Student: One serine in a loop of this target, a y4mF family transcriptional regulator from Eubacteriales, is ringed by side chains from an antibody Fv.

The target is: MLASVKNDKVKIGDNLRIVREEKSLTQEKLAEKMDVDRQTVYRMEKGNYSMETFLVATLVLKVNLQDLLPKRYVHIEAEKSESQVDNICNEIRQMPEQDQAFVVGAMQNAKEYLEFTKKQKH

The starting Fv is: VH: QVQLVQSGGEVKKPGASVKVSCKASGYTFTDHSISWVRQAPGQGLEWMGWINPEDGNTNYEQKFQGRVTMTTDTSTGTAYMELRSLTSDDTAVYYCARRFALLGLRRRRIVGEVWGQGTTVTVSS VL: DIQLTQSPDSLAVSLGERATINCKSSQSLEYENLGISMLAWYQQKPGQPPKLLIYWASTRASGVPDRFSGSGSGTDFTLTISSLQAEDVAVYYCQQRYGLLYTFGGGTKVDIK

Folding the sequences together gives this model.
Amino acid sequence: MLASVKNDKVKIGDNLRIVREEKSLTQEKLAEKMDVDRQTVYRMEKGNYSMETFLVATLVLKVNLQDLLPKRYVHIEAEKSESQVDNICNEIRQMPEQDQAFVVGAMQNAKEYLEFTKKQKH
Amino acid sequence: QVQLVQSGGEVKKPGASVKVSCKASGYTFTDHSISWVRQAPGQGLEWMGWINPEDGNTNYEQKFQGRVTMTTDTSTGTAYMELRSLTSDDTAVYYCARRFALLGLRRRRIVGEVWGQGTTVTVSS
Amino acid sequence: DIQLTQSPDSLAVSLGERATINCKSSQSLEYENLGISMLAWYQQKPGQPPKLLIYWASTRASGVPDRFSGSGSGTDFTLTISSLQAEDVAVYYCQQRYGLLYTFGGGTKVDIK
């Protein structure tokens, strides 16, 4: 158990690195935002961090804890990729914002139609 | 609609500086980084660097370190790229782009990529 | 610095035939925890800005025709145009997006034979 959690801390640290890089931040700039030494960010990204350092990083990076944690720590009832609905939602999120509004509106219209047809069944 | 509109073409002499503007609209300017890419006539694409408008943090390609300054004006939603000590090798079309970005690791959301129209900078004696 | 080597430099393909472009990275582009490779493919026509075709090595961007596909992982990547159309005459670039500093490949010019 303890050895596998130690490995999870390394994975969480690497996820923090990925988020930092996707936000265009150097280790030095992230350390500045966290009010810590750059070495603290370096060690954190290698899996060596306190709970306090971890939580400060998540707040500074504005990242959801679910995005950082290995799957086994995330207790979500609905499976992420199990349905066509989840896939379509992800595709819509990737569209330009005005296209998103159009597609969502069309989906709402279809839903209302289906509810109407169900009420006509005996 | 997301748009990036760049300033007009410029002709410069060697040793001068150029500052190209990139006006963003249709999205929250501070939420996404801006990349700068150039292309000399008949040549390939060359990535120059990027800037995060939220805090002004920059990452420059080594070739341009010391000659380039990327800035933003968040009140107008405008990004700027200044290139100093120009030579004829700096003759190129300069593009800004709101780079493609991954927003979430588990629920992988992305931001689509949008390019400006390009700004031609000609450096001649 | 991560370097990208594209091959070939130019390619002539008969209309309707398959075009294949390769890109090799000097080091792995994979974010292992995500299982994705940070490699993109661009199309550029004369006088236009580049257009993103493929991201994460194999995912087509919105509005890109099915004839464009990307494959590979780690260091070796391929862009395939399954049935070349007249409008596909362009220069194609790979780009790595690993870390903080991006780079482009040298480009591959695709023409109709």
């Amino acid at each position: 158990m303890l050895a596998s959690v130690k490995n999870d801390k390394v994975k969480i640290g690497d996820n923090l690195r990925i988020v930092r890089e996707e936000k265009s931040l150097t280790q030095e700039k992230l350390a500045e935002k966290m009010d810590v030494d750059r070495q603290t960010v370096y060690r954190m990204e290698k899996g060596n961090y306190s709970m306090e350092t971890f939580l400060v990083a998540t707040l500074v990076l504005k990242v959801n804890l679910q995005d950082l944690l290995p799957k086994r720590y995330v207790h979500i009832e609905a499976e992420k990729s199990e349905s066509q609905v989840d896939n379509i939602c992800n595709e819509i999120r990737q569209m330009p914002e005005q296209d998103q509004a159009f597609v969502v509106g069309a989906m709402q219209n279809a839903k209302e139609y289906l509810e109407f047809t169900k009420k006509q069944k005996h | 609609q997301v748009q990036l509109v760049q300033s007009g073409g410029e002709v410069k002499k060697p040793g001068a500086s150029v500052k190209v503007s990139c006006k963003a609209s249709g999205y929250t300017f501070t939420d996404h980084s801006i990349s700068w890419v150039r292309q000399a006539p008949g040549q390939g694409l060359e990535w120059m660097g990027w800037i995060n408008p939220e805090d002004g943090n920059t990452n420059y390609e080594q070739k341009f370190q010391g000659r380039v300054t990327m800035t933003t004006d968040t009140s107008t939603g405008t990004a700027y790229m200044e290139l100093r000590s120009l030579t004829s090798d700096d003759t190129a079309v300069y593009y800004c782009a709101r780079r493609f970005a991954l927003l979430g690791l588990r629920r992988r959301r992305i931001v689509g990529e949008v390019w400006g129209q390009g700004t031609t900078v000609t450096v001649s004696s | 610095d991560i370097q990208l080597t594209q091959s070939p430099d130019s390619l002539a393909v008969s209309l309707g035939e398959r075009a294949t472009i390769n890109c090799k990275s000097s080091q792995s582009l994979e974010y292992e925890n995500l299982g994705i490779s940070m490699l993109a493919w661009y199309q550029q026509k004369p006088g236009q800005p580049p257009k993103l075709l493929i991201y994460w090595a194999s995912t087509r961007a919105s509005g890109v025709p099915d004839r464009f596909s990307g494959s590979g992982s780690g260091t070796d990547f391929t862009l395939t145009i399954s049935s070349l159309q007249a409008e596909d005459v362009a220069v194609y670039y790979c780009q790595q997006r690993y870390g903080l500093l991006y780079t482009f490949g040298g480009g591959t010019k695709v023409d109709i034979k």

How do they meet?

Tutor: Numbering each chain sequentially, that serine is target S24, touched by VH S33, W50, N57 and N59 and by VL L100. Other VL residues lie along the preceding target helix, while CDR-H3 reaches target E22 and D67. All structures and binding effects here are computed, not measured.

Student: What comes of VH N to S at position 57 with VH I to Y at position 110?

Tutor: N57 hydrogen-bonds to the target's S24 backbone and rests against L25 and K29; I110 has no steady contact. Predicted binding is about unchanged, so the starting design remains the parent, the best so far. S57 keeps only K29, Y110 meets target Q94, and VH D55 stops packing against target K33. Gains and losses may cancel.

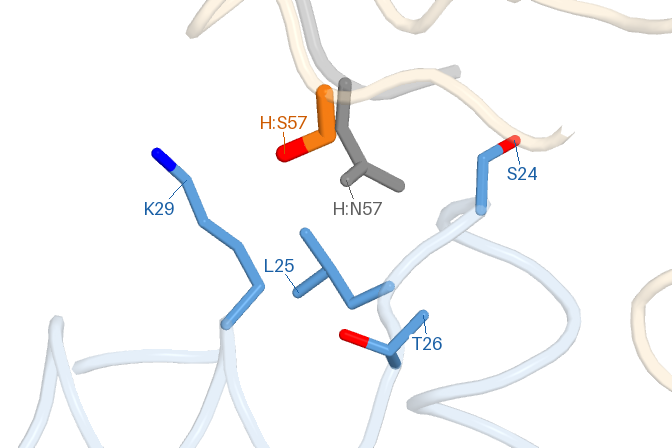
VH N to S at position 57 beside target S24, L25, T26 and K29, with the old side chain gray, the new orange and target residues blue. Only one of the repeated predictions is pictured each time, with dashes for its possible hydrogen bonds; the text follows the consensus of the predictions, so the two can differ.

Student: And VH R to I at position 109 with VL N to I at position 33?

Tutor: R109 has no steady partner, while N33 hydrogen-bonds to target N15 and the K11 backbone. This design is predicted to bind far more weakly, and no reliable pose emerges. Isoleucine's side chain cannot form those bonds, though either replacement could be responsible.

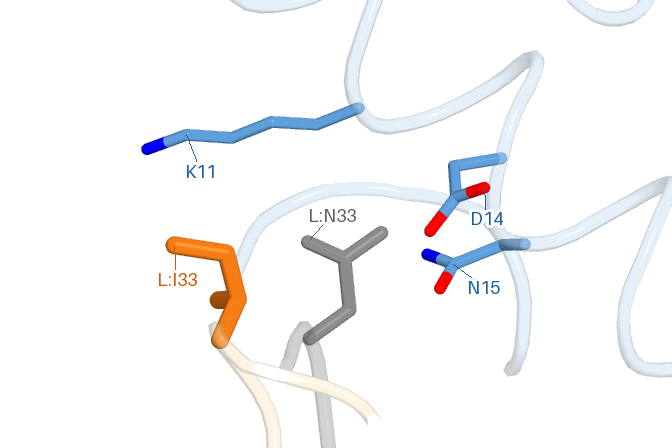
VL N to I at position 33, laid onto the parent's pose, near target K11, D14 and N15.

Student: What about VH L to Y at position 102 with VL G to E at position 99?

Tutor: L102 lies against target E22 and bonds to it through its backbone; G99 grazes target E21. Much weaker binding is predicted, without a trustworthy structure. Tyrosine may crowd E22, or the new glutamate may repel E21.

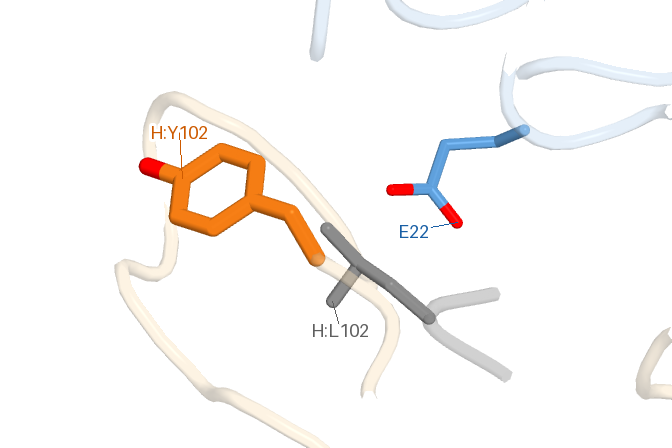
VH L to Y at position 102 beside target E22.

Student: Suppose VH E to T at position 54 accompanies VL Y to S at position 31?

Tutor: E54 forms a salt bridge with target K62, and Y31 covers target I18 while hydrogen-bonding to E21. The design is predicted to bind far more weakly, and its placement is uncertain. Both shorter side chains probably fall short of those partners, but their effects cannot be separated.

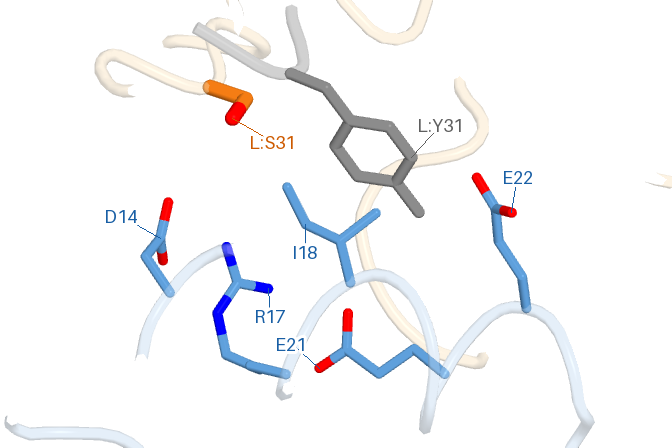
VL Y to S at position 31 near target R17, I18 and E21.

Student: How does VH W to Y at position 50 fare with VL L to H at position 100?

Tutor: W50 presses on target S24, and L100 nestles among target E21, S24, L25 and T26. Predicted binding is far weaker, with no dependable pose. A smaller ring and a polar histidine might each loosen the packing around this loop.

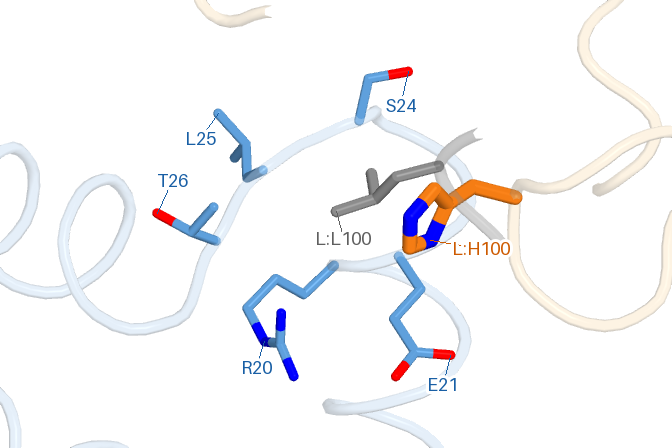
VL L to H at position 100 among target E21, S24, L25 and T26.

Student: And VH D to N at position 55 alone?

Tutor: D55, in CDR-H2, lies against target K33 and forms a salt bridge with it. This design is predicted to bind much more weakly and cannot be placed with confidence. Asparagine keeps the shape but probably surrenders the charge attraction without offering anything in exchange.

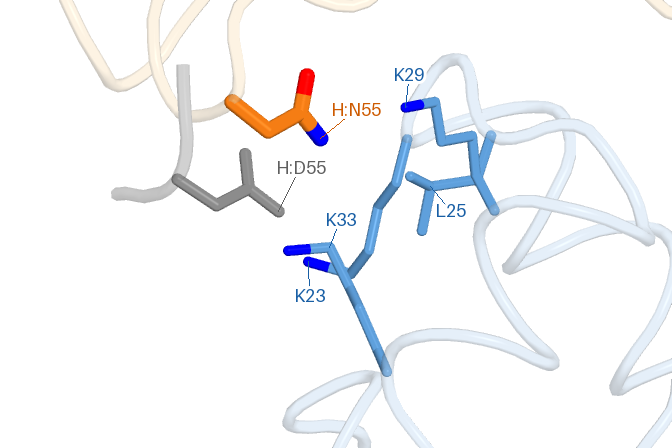
VH D to N at position 55 near target L25, K29 and K33.

Student: What does VH G to N at position 104 do?

Tutor: G104, in CDR-H3, only brushes target D67. Binding is predicted to stay about level, so the parent is kept. N104 also just brushes D67, but the pose moves: VH W50 gains target E21 and E22, while VL N33 loses its hydrogen bonds to target K11 and N15. The trade appears roughly even.

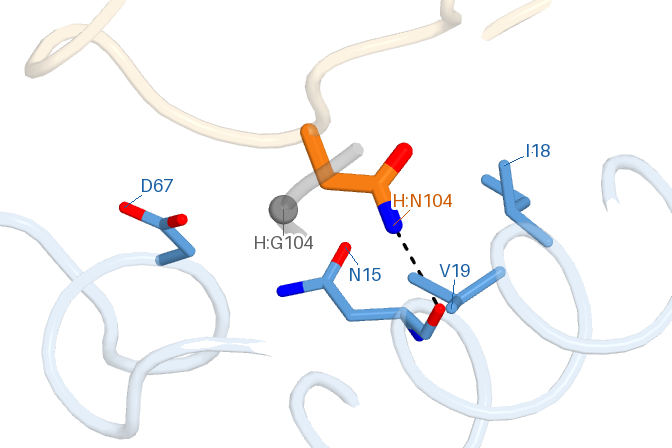
VH G to N at position 104 near target N15, V19 and D67, with the parent laid onto the new pose.

Student: How about VH R to T at position 107?

Tutor: R107 likewise only skims target D67. The design is predicted to bind more tightly and becomes the parent. T107 remains peripheral, but VH R99 trades its salt bridge with target E22 for hydrogen bonds to S24 and the E21 backbone, and VH N59 loses its bond to S24. Threonine may act indirectly, by changing how CDR-H3 sits.

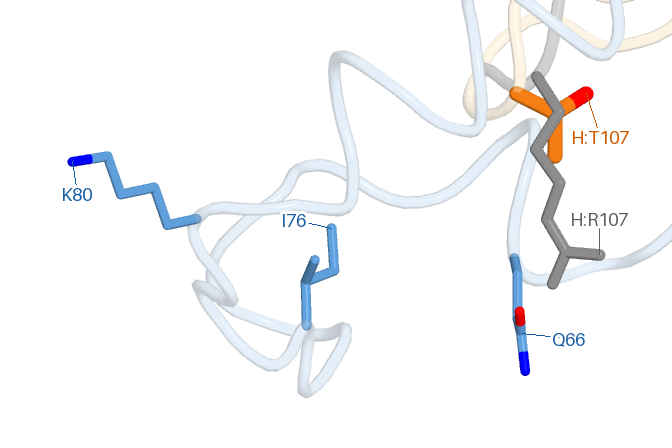
VH R to T at position 107 with target Q66, I76 and K80.

Student: On that parent, what about VH W to Y at position 50 with VL Y to D at position 55?

Tutor: W50 still rests on target S24; Y55, in the framework, has no steady target contact. Far weaker binding is predicted. Y50 keeps the packing and adds a bond to the S24 backbone, while VL D55 finds no partner. However, the pose shifts, and VH R99 loses its bonds to the target's E21 and E22 backbone. Both designs containing Y50 fare badly, which casts suspicion on it without isolating it.

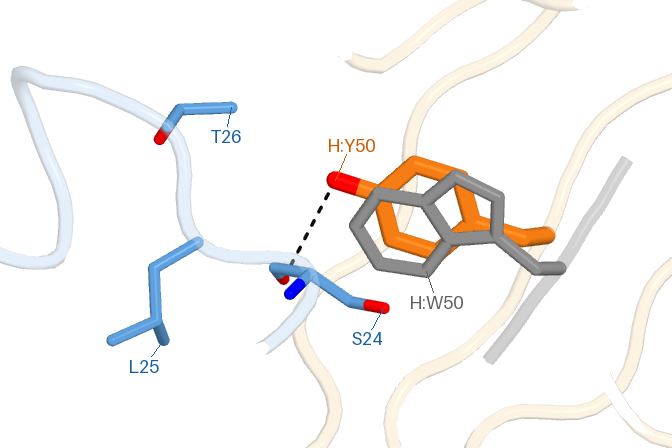
VH W to Y at position 50 beside target S24, L25 and T26.

Student: And VL N to W at position 33 with VL L to V at position 100?

Tutor: N33 bonds to target K11 and N15, and L100 touches target E21, L25 and T26. This design is predicted to bind far more weakly, leaving no credible pose. Tryptophan may be too bulky, valine too short, or both.

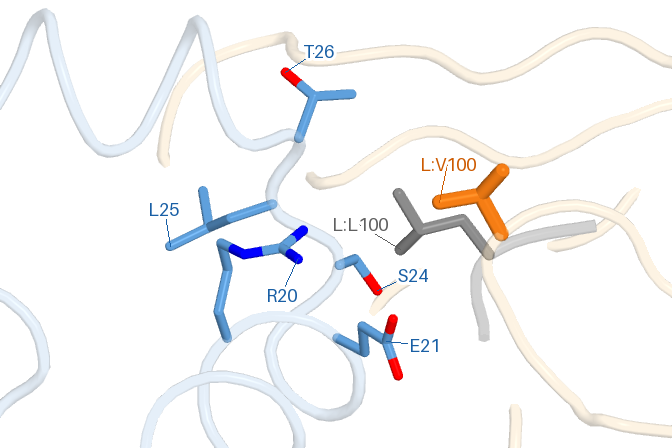
VL L to V at position 100, laid onto the parent's pose, near target E21, L25 and T26.

Student: What follows from VH R to D at position 109?

Tutor: In this parent, R109 sits near target R93, another positive charge. The reversal is predicted to bind much more weakly. D109 finds no steady partner, the pose changes, and VH R99 loses its bonds to target E21 and S24. Arginine may help organize CDR-H3, which could outweigh any repulsion.

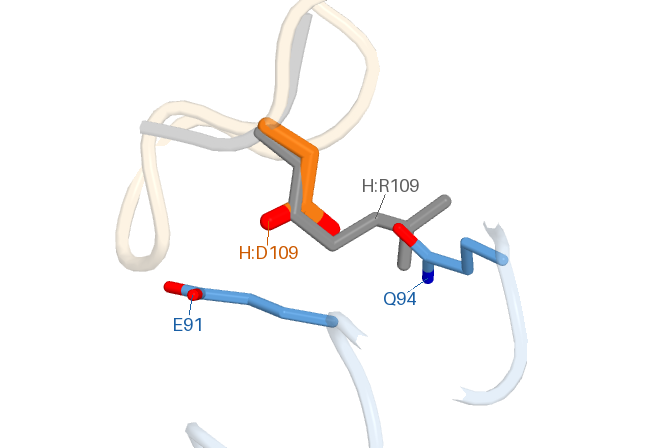
VH R to D at position 109 near target E91 and Q94, with the parent laid onto the new pose.

Student: And VL A to L at position 61?

Tutor: A61, in CDR-L2, makes no lasting target contact. The design is predicted to bind more weakly. L61 makes none either, yet the Fv shifts: VL Y31 gains target D14 and R17, while VH L102 lets go of target E22. The contacts do not explain why it moves.

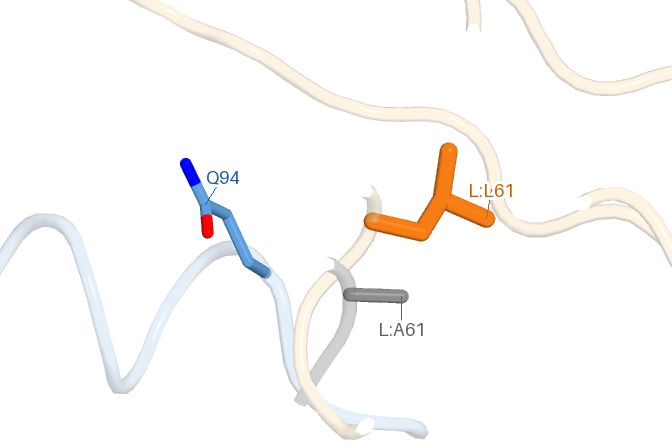
VL A to L at position 61 with target Q94.

Student: What about VL N to K at position 33 by itself?

Tutor: N33 rests on target N15 and hydrogen-bonds to it and to the K11 backbone. Predicted binding is far weaker. The lysine lies along target V10 and K11, its backbone bonding to D14, and in the altered pose VH R99 and L102 lose bonds to target E21, S24 and E22. A short polar amide probably fits this helix best, consistent with the isoleucine and tryptophan designs.

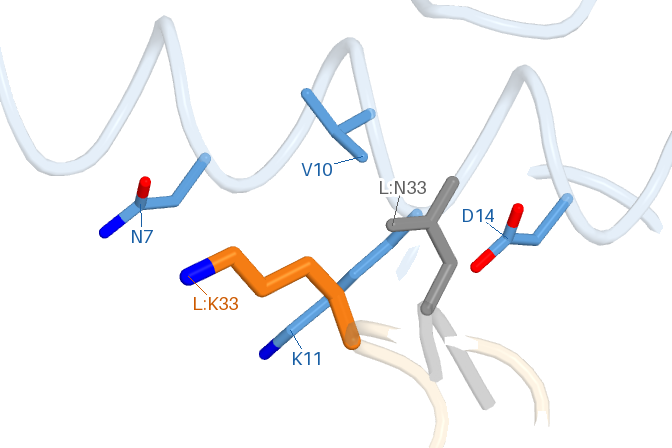
VL N to K at position 33 near target V10, K11 and D14, with the parent laid onto the new pose.

Student: How does VH D to F at position 55 fare with VH R to K at position 99?

Tutor: D55 touches target K29 and forms its salt bridge with K33; R99 bonds to target S24 and the backbone of E21 and E22. This design is predicted to bind more tightly, and both replacements carry forward. F55 lies across target L25, K29 and K33, while K99 keeps only the S24 bond. Packing against leucine and the lysines' hydrocarbon stems may repay the lost charge as asparagine cannot, although neither replacement is tested alone.

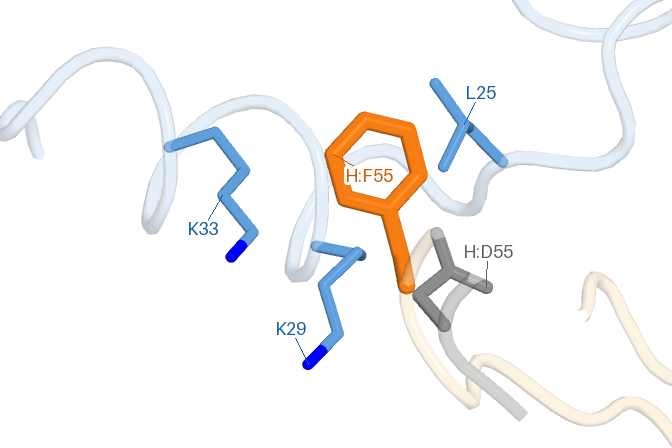
VH D to F at position 55 beside target L25, K29 and K33.

Student: And VH N to S at position 57 with VL M to K at position 38?

Tutor: N57 now bonds to the target's T26 backbone and touches L25 and K29; M38 hardly reaches target E22. Tighter binding is predicted, making this the parent. S57 bonds to the backbone of both S24 and T26 while keeping the packing, and K38 forms a salt bridge with E22. Elsewhere, VL N33 gains a bond to target D14, and VL Y98 loses its bond to target R17. The salt bridge is a plausible cause, since the earlier S57 design shows no gain, but its parent and companion replacement differ.

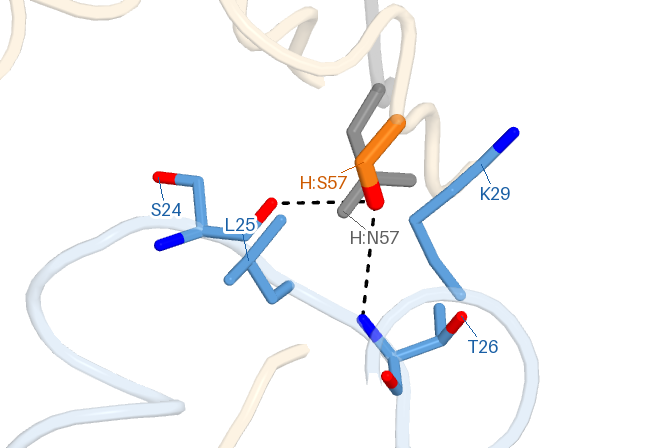
VH N to S at position 57 beside target S24, L25, T26 and K29.

Student: Which design is best overall?

Tutor: That one, carrying VH F55, S57, K99 and T107 with VL K38. It is predicted to bind far more tightly than the start, with a confidently modelled interface.

Its sequence is: VH: QVQLVQSGGEVKKPGASVKVSCKASGYTFTDHSISWVRQAPGQGLEWMGWINPEFGSTNYEQKFQGRVTMTTDTSTGTAYMELRSLTSDDTAVYYCARKFALLGLRTRRIVGEVWGQGTTVTVSS VL: DIQLTQSPDSLAVSLGERATINCKSSQSLEYENLGISKLAWYQQKPGQPPKLLIYWASTRASGVPDRFSGSGSGTDFTLTISSLQAEDVAVYYCQQRYGLLYTFGGGTKVDIK

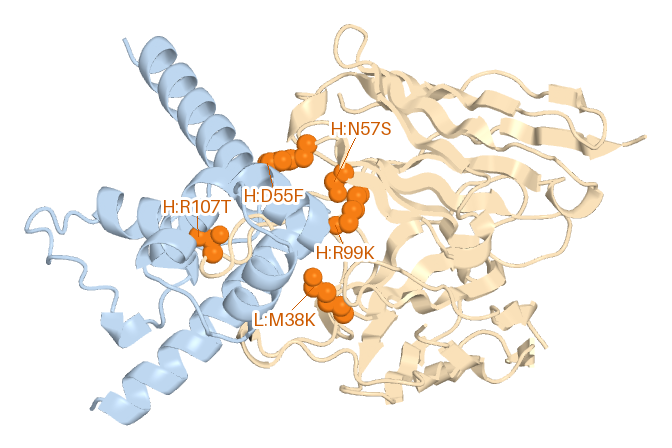
The whole final complex, with the target pale blue, the binder pale orange and side chains that differ from the start as orange spheres.

Student: So what does this target want from a binder?

Tutor: Around the target's S24 loop, the predictions favor small hydrogen-bonding side chains at VH 33 and 57, flanked by hydrophobic VH W50 and VL L100. They favor aromatic VH F55 over target L25, K33 and V60, and opposite charges pairing VH E54 with target K62 and VL K38 with target E22. Along the helix, VL Y31 and L34 cover target I18, VL N33 supplies a compact amide, and VH L102 holds target E22, while the backbone of VH L105 and R106 engages target D67. Several of these preferences rest on paired replacements or on contacts alone.

The predictions disfavor lysine, and possibly other large or nonpolar side chains, at VL 33, and merely neutralizing VH D55. They also warn against aspartate at VH 109 and leucine at VL 61, positions that appear to influence the pose despite having little contact with the target.